A binder for this site on the DUF1822 family protein from Cyanophyceae faced a mixed chemical problem. The target's strands and adjoining loops exposed aromatic and aliphatic side chains among charged ones, so nonpolar surface had to be covered without stranding polar groups away from water. All structures and binding effects described here came from computational prediction, and none was measured.

The target sequence was: MRSREIKDDIIERAKKITLGLSADSQQVDLVVSQWLAENQEVGFLFQVHPTKDNEFLPLGLKLKVMLESDSEEVEAQEADSWIQIALTELPGKLVTVKISLYDESVTEGFVA

The starting design, an 86-residue minibinder, was: VRPKLSAAQLLRLIEEYGRRVRRAVEAGDRDEAVRLYGEFFREVIVSIMDDKRLRRELARPLKRFMDENFGVILEYIYENVDWYNQ

Computed backbone of the complex, before any changes:
Amino acid sequence: MRSREIKDDIIERAKKITLGLSADSQQVDLVVSQWLAENQEVGFLFQVHPTKDNEFLPLGLKLKVMLESDSEEVEAQEADSWIQIALTELPGKLVTVKISLYDESVTEGFVA
Amino acid sequence: VRPKLSAAQLLRLIEEYGRRVRRAVEAGDRDEAVRLYGEFFREVIVSIMDDKRLRRELARPLKRFMDENFGVILEYIYENVDWYNQ
Repeated sequence: MRSREIKDDIIERAKKITLGLSADSQQVDLVVSQWLAENQEVGFLFQVHPTKDNEFLPLGLKLKVMLESDSEEVEAQEADSWIQIALTELPGKLVTVKISLYDESVTEGFVA
Repeated sequence: VRPKLSAAQLLRLIEEYGRRVRRAVEAGDRDEAVRLYGEFFREVIVSIMDDKRLRRELARPLKRFMDENFGVILEYIYENVDWYNQ
């Protein structure tokens, strides 16, 4: 058996999220980090930040993470440049992420 | 597996990395600033996020770090993170 001495198994992915109609659309970046947590669970960090053209998130932008029977939600306040939710989940379980602004939303699914 | 660090130790690391990133930016060394943020993520952020108490206790110092280094963090993401699409 060979150990991995110098590299962490952290997966980092990002996606540009567009909310709303094209003329008035808002864009943010969703960054998803995933690692092996303690107790053989999978760790997640979901972060939302403005695109490089903006200093702050749109006021009222929500990040919601939904598990089988639980959820957590955070809302951007005035002058927020970053919102995030961290959690762990059992391998094979579905983690659903929803980003919304007013009545517009985008949903992404991840398997632990 | 890393040894667990205390909230006080992690706070010191947040502050130390903040100074190191700021110095790199002031010296015009954006590549070093980006490298330092990547190291900070692996060594500090993941450790904080693995523990609910640490997340809560260190939320404000971490948010301040992220807000103050927004440009470097965006550069890190655009250069080093796997962008997935549709």

Each step made one or two swaps in the binder and was compared with the current lead, the best design up to that point.

## Step 1: Tyr78→Arg

The modelled interface improved with Tyr78→Arg in helix 3, and the swap was kept. Tyrosine had hydrogen-bonded to target Asp29, whereas arginine only grazed target Lys52. Binder Arg55 gained a hydrogen bond to the backbone of target Ala86, but the contacts offered no clear explanation for the gain.

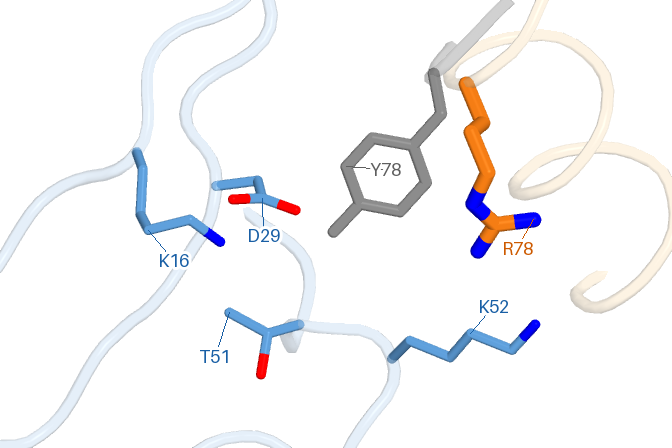
Tyr78→Arg, with the old side chain in gray, the new one in orange, and target Lys16, Asp29, Thr51 and Lys52 in blue. Throughout, dashed lines are the polar contacts of just the one model drawn; the text goes by what most predictions agree on, which may be fewer bonds.

## Step 2: Asp50→Ser

Asp50→Ser in helix 2 was predicted to be advantageous and joined the current lead. Serine preserved the hydrogen bond to target Trp35, although contact with target Ala37 and binder Arg55's new bond disappeared. A neutral hydroxyl may have suited this spot better than a carboxylate because target Glu38 lay nearby.

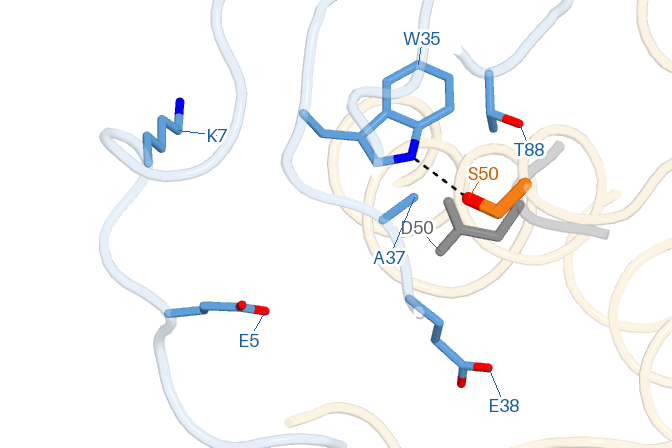
Asp50→Ser beside target Trp35, Ala37 and Glu38.

## Step 3: Ile73→Thr

With Ile73→Thr in helix 3, the modelled interaction got weaker, so isoleucine stayed. It had rested against target Trp82, while the smaller, more polar threonine found no lasting partner. Binder Phe70 and Leu74 also lost touch with target Asp53, suggesting looser packing along the helix.

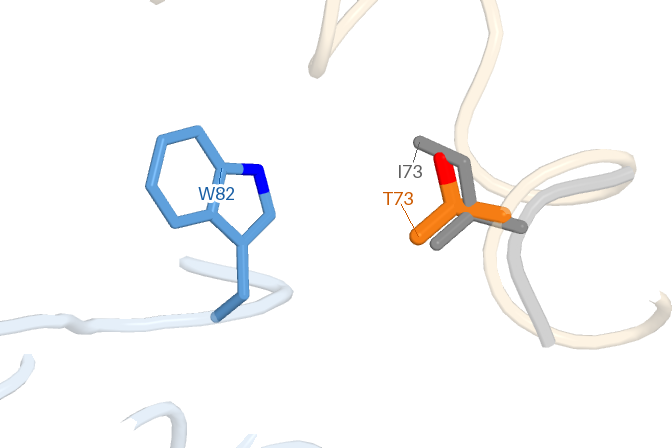
Ile73→Thr beside target Trp82.

## Step 4: Phe70→Leu

Phe70→Leu in helix 3 was predicted to be tolerated, leaving the current lead unchanged. The ring had touched target His49, Pro50, Asp53, Ser81 and Trp82, of which leucine reached only Trp82. The broader aromatic coverage apparently added little.

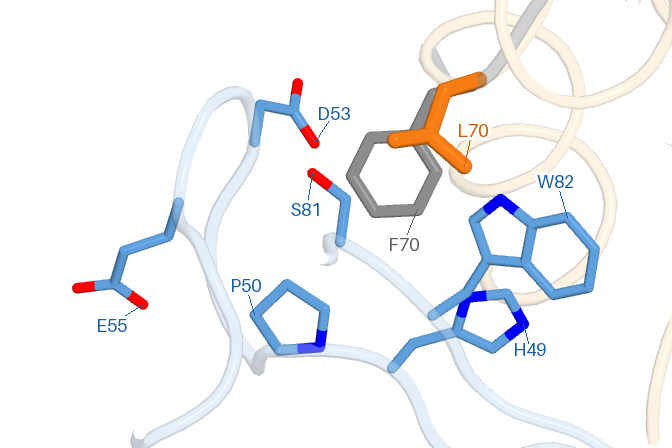
Phe70→Leu among target His49, Pro50, Asp53, Ser81 and Trp82.

## Step 5: Phe41→Tyr and Arg42→Glu

The modelled interface deteriorated sharply when helix 2 received Phe41→Tyr and Arg42→Glu, and both were discarded. Phenylalanine had lain against target Ser33 and Leu45; tyrosine instead hydrogen-bonded to Ser33 and touched target Ile10 and Glu12. Glutamate kept arginine's contact with Ile10 and added target Ile6 and Lys7, while binder Met49 left target Trp35. Disturbed nonpolar packing or the charge reversal could have been responsible.

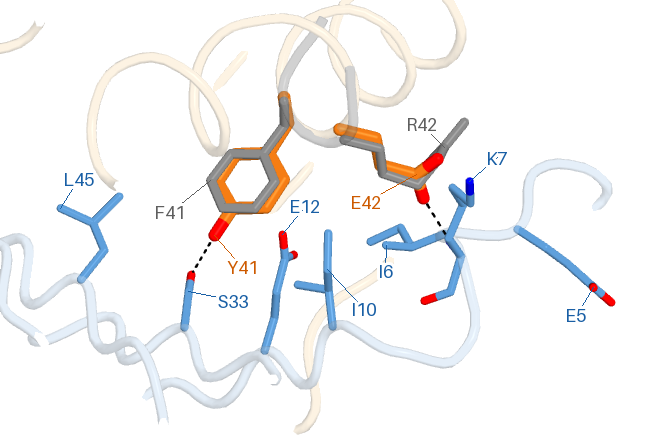
Phe41→Tyr and Arg42→Glu with target Ile6, Lys7, Ile10, Glu12, Ser33 and Leu45.

## Step 6: Asp82→Met

Asp82→Met, in the binder's C-terminal loop, left predicted binding about the same and was not adopted. The backbone hydrogen bonds to target Glu12 and Ala14 persisted, and methionine added contact with target Arg13. This position seemed to work through its main chain.

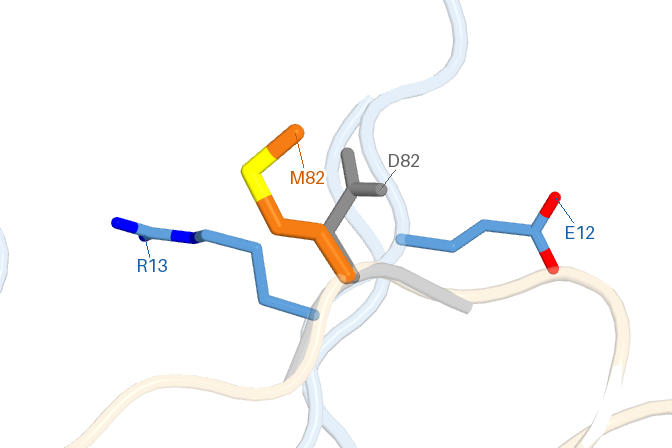
Asp82→Met beside target Glu12 and Arg13.

## Step 7: Tyr84→Val

In the same loop, Tyr84→Val was predicted to be tolerated but was not kept. Tyrosine had touched target Arg13, Ala14 and Lys15 and hydrogen-bonded to target Glu108. Valine retained only the backbone bond to Ala14, implying that the ring was dispensable.

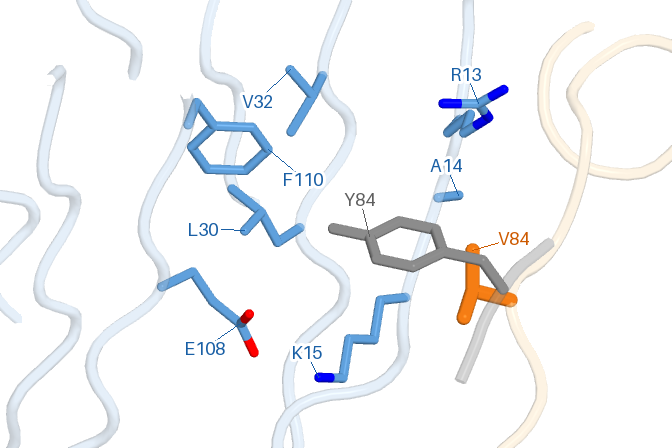
Tyr84→Val near target Arg13, Ala14, Lys15 and Glu108.

## Step 8: Val46→Thr and Arg55→His

A design combining Val46→Thr in helix 2 with Arg55→His in helix 3 was predicted to bind far worse and was dropped. Threonine, like valine, met target Trp35, but histidine scarcely reached target Ala86, where arginine had packed. Binder Tyr84 also lost target Glu108. Either a hydroxyl against the indole or the shorter reach of histidine might explain the cost.

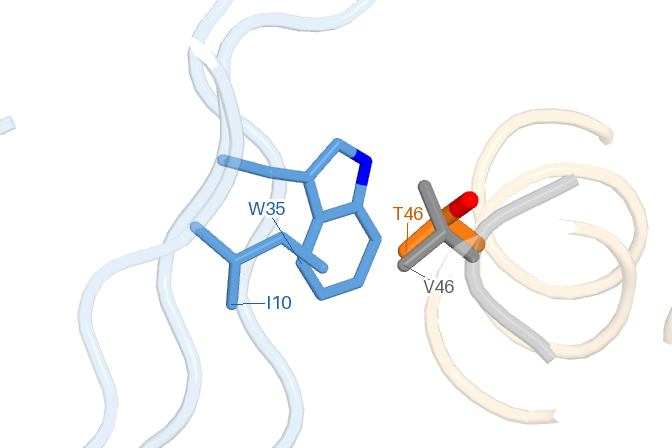
Val46→Thr beside target Ile10 and Trp35.

## Step 9: Tyr84→Leu

The modelled interaction hardly changed with the loop swap Tyr84→Leu, so tyrosine remained. Leucine held contact with target Arg13 and the backbone bond to target Ala14, but gave up target Lys15 and Glu108. As with valine, main-chain pairing appeared sufficient.

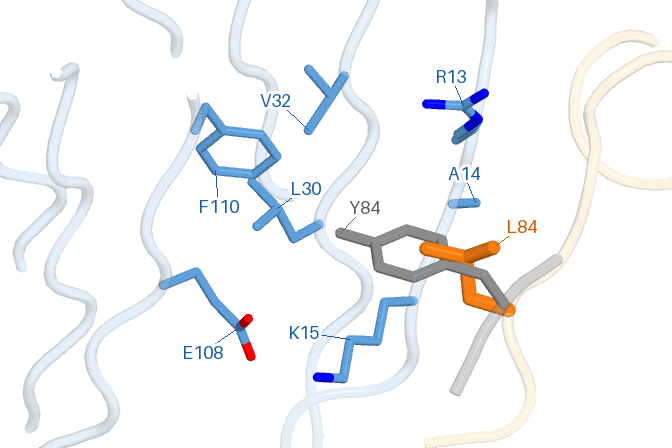
Tyr84→Leu near target Arg13, Ala14, Lys15 and Glu108.

## Step 10: Phe70→His and Leu74→Arg

Together, Phe70→His and Leu74→Arg in helix 3 made the modelled interaction stronger, and both entered the current lead. Histidine kept much of phenylalanine's packing and hydrogen-bonded to target His49 and the backbone of target Ser81. Where leucine had touched target His49 and Asp53, arginine bonded to the backbone of target Pro50, Thr51, Lys52 and Asn54. Target Trp82 gained a hydrogen bond with binder Asp67 and lost contact with binder Ile73.

Exposed loop carbonyls are natural partners for a guanidinium group, which plausibly helped, although the gain could be credited only to the pair.

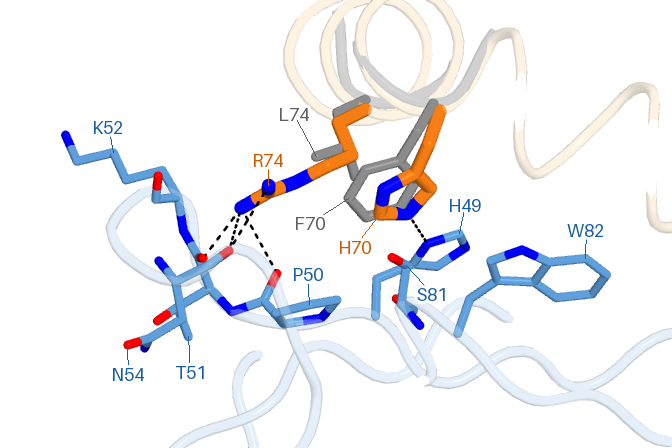
Phe70→His and Leu74→Arg with target His49, Pro50, Thr51, Lys52, Asn54, Ser81 and Trp82.

## Step 11: Val1→Met and His70→Gln

Val1→Met at the N-terminus and His70→Gln in helix 3 were predicted to be tolerated, and neither was carried forward. Position 1 had no stable target contact in either form. Glutamine stayed against target Ser81 and Trp82 without histidine's hydrogen bonds, which suggested that those bonds were not essential.

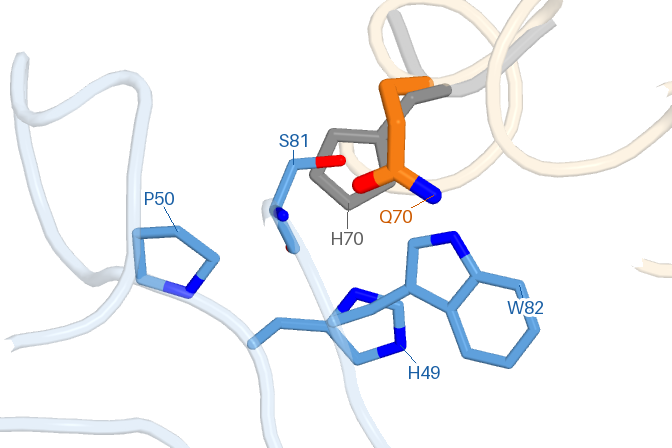
His70→Gln among target His49, Pro50, Ser81 and Trp82.

## Step 12: Tyr84→Ile

Tyr84→Ile in the terminal loop made no appreciable difference to predicted binding, and the current lead stood. Isoleucine lost the hydrogen bond to target Glu108 but preserved contact with target Arg13 and backbone pairing with target Ala14, much as leucine had.

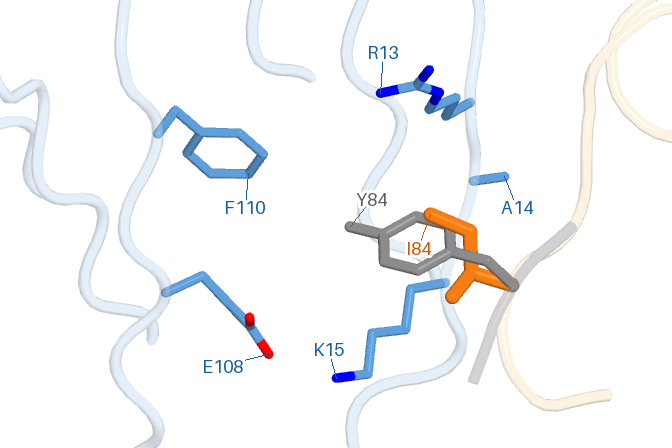
Tyr84→Ile near target Arg13, Ala14, Lys15 and Glu108.

## Step 13: Tyr76→Trp

Tyr76→Trp in helix 3 was predicted to be damaging and was rejected. Both rings lay against target Glu12, but only tyrosine hydrogen-bonded to it. With no other contact changed, the missing phenolic hydroxyl was the likely cause.

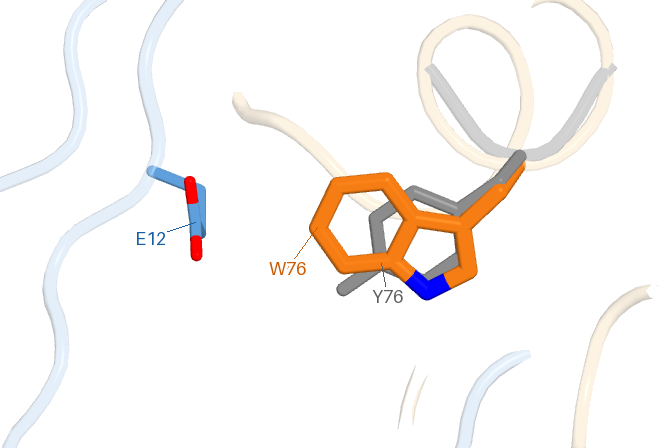
Tyr76→Trp beside target Glu12.

## Step 14: Arg74→Thr and Tyr76→Trp

Pairing Arg74→Thr with Tyr76→Trp in helix 3 weakened the modelled interaction, so neither was retained. The short threonine made none of arginine's bonds to the target loop, and tryptophan again lacked the bond to target Glu12. Hydrogen bonds to target His49 and Glu108 vanished too. Since Tyr76→Trp was unfavorable alone, the cost of removing arginine remained uncertain.

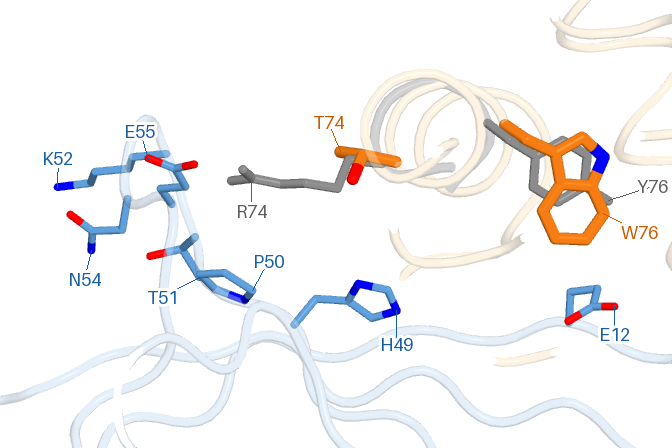
Arg74→Thr and Tyr76→Trp with target Glu12, Pro50, Thr51, Lys52 and Asn54.

## Step 15: Val46→Gln and Trp83→Tyr

Val46→Gln in helix 2 and Trp83→Tyr in the terminal loop were predicted to be severely damaging together and were set aside. Glutamine still touched target Trp35 and also reached target Ile10. Tyrosine kept tryptophan's contacts with target Ala14, Lys15 and Asp29, adding a hydrogen bond to Asp29, but binder Asp82 lost its backbone bond to target Glu12. As in step 8, polarity at position 46 was a possible cause, though neither step isolated it.

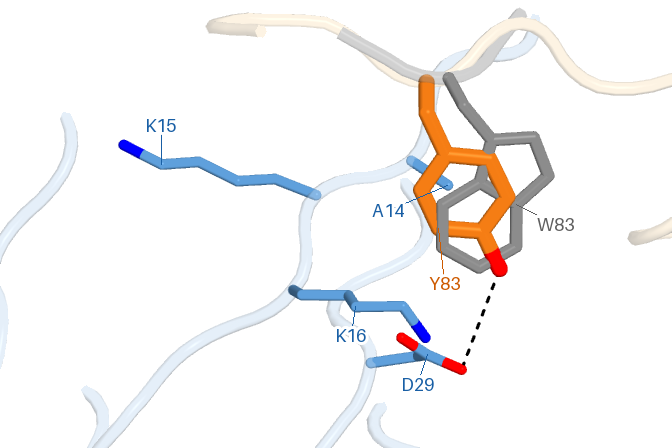
Trp83→Tyr beside target Ala14, Lys15, Lys16 and Asp29.

## Step 16: Lys63→Arg and Asp82→Ala

The modelled interface was about as good with Lys63→Arg in helix 3 and Asp82→Ala in the terminal loop, and neither was adopted. Arginine kept lysine's packing against target Trp82, bonded to that residue's backbone and formed a salt bridge with target Asp80. Alanine preserved the main-chain pairing. The added polar contacts may merely have repaid the cost of displacing water.

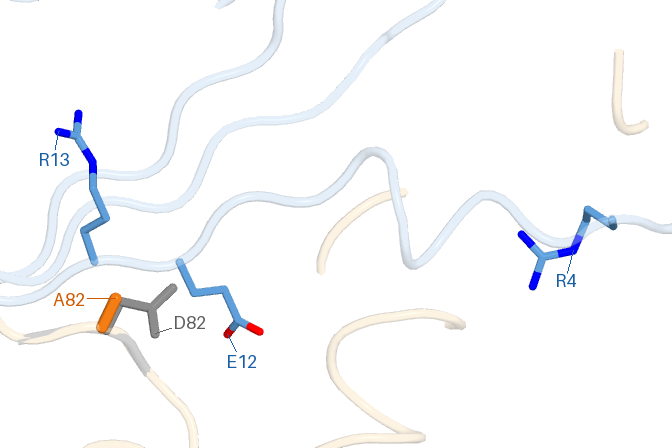
Asp82→Ala near target Arg4, Glu12 and Arg13.

## Step 17: Asp67→Glu

Asp67→Glu in helix 3 was predicted to be neutral, so aspartate stayed. The longer side chain exchanged a hydrogen bond to target Trp82 for packing against it, while binder His70 lost contact with target Pro50 and Trp82. This patch apparently accepted more than one arrangement.

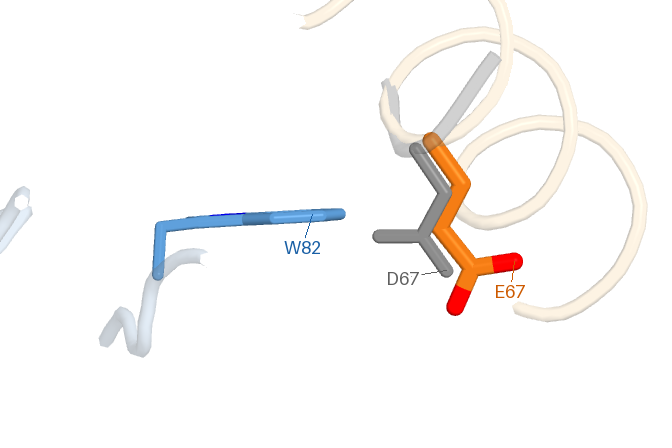
Asp67→Glu beside target Trp82.

## The resulting design and the target's preferences

The best design carried Asp50→Ser, Phe70→His, Leu74→Arg and Tyr78→Arg. It was predicted to bind far better than the starting design, and its interface was modelled with confidence.

Its sequence was: VRPKLSAAQLLRLIEEYGRRVRRAVEAGDRDEAVRLYGEFFREVIVSIMSDKRLRRELARPLKRFMDENHGVIREYIRENVDWYNQ

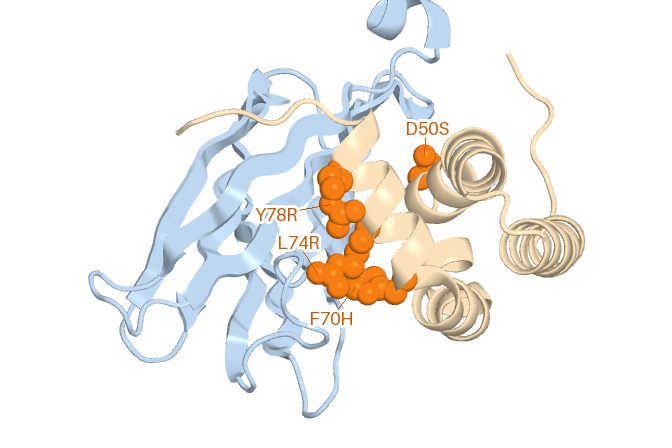
The whole final complex, with the target in pale blue, the binder in pale orange and the side chains that differ from the start as orange spheres.

On helix 2, the predictions favored a nonpolar patch of binder Phe41, Val46 and Met49 over target Trp35 and Leu45, edged by a small, neutral hydrogen-bonding residue at position 50. On helix 3, they favored isoleucine over threonine at 73, a tyrosine at 76 to bond with target Glu12, and arginine at 78, for unclear reasons. They also favored binder His70 together with Arg74, the latter bonding to the target's loop backbone, although glutamine served at 70. The binder's terminal loop paired with the target strand at Glu12 and Ala14 through its backbone and accepted varied side chains at 82 and 84.

The predictions argued against tryptophan at binder position 76. The largest predicted losses all came from double swaps that put a more polar residue at 41 or 46, so such changes appeared the most important to avoid, although the accompanying swaps at Arg42, Arg55 and Trp83 may have shared the blame.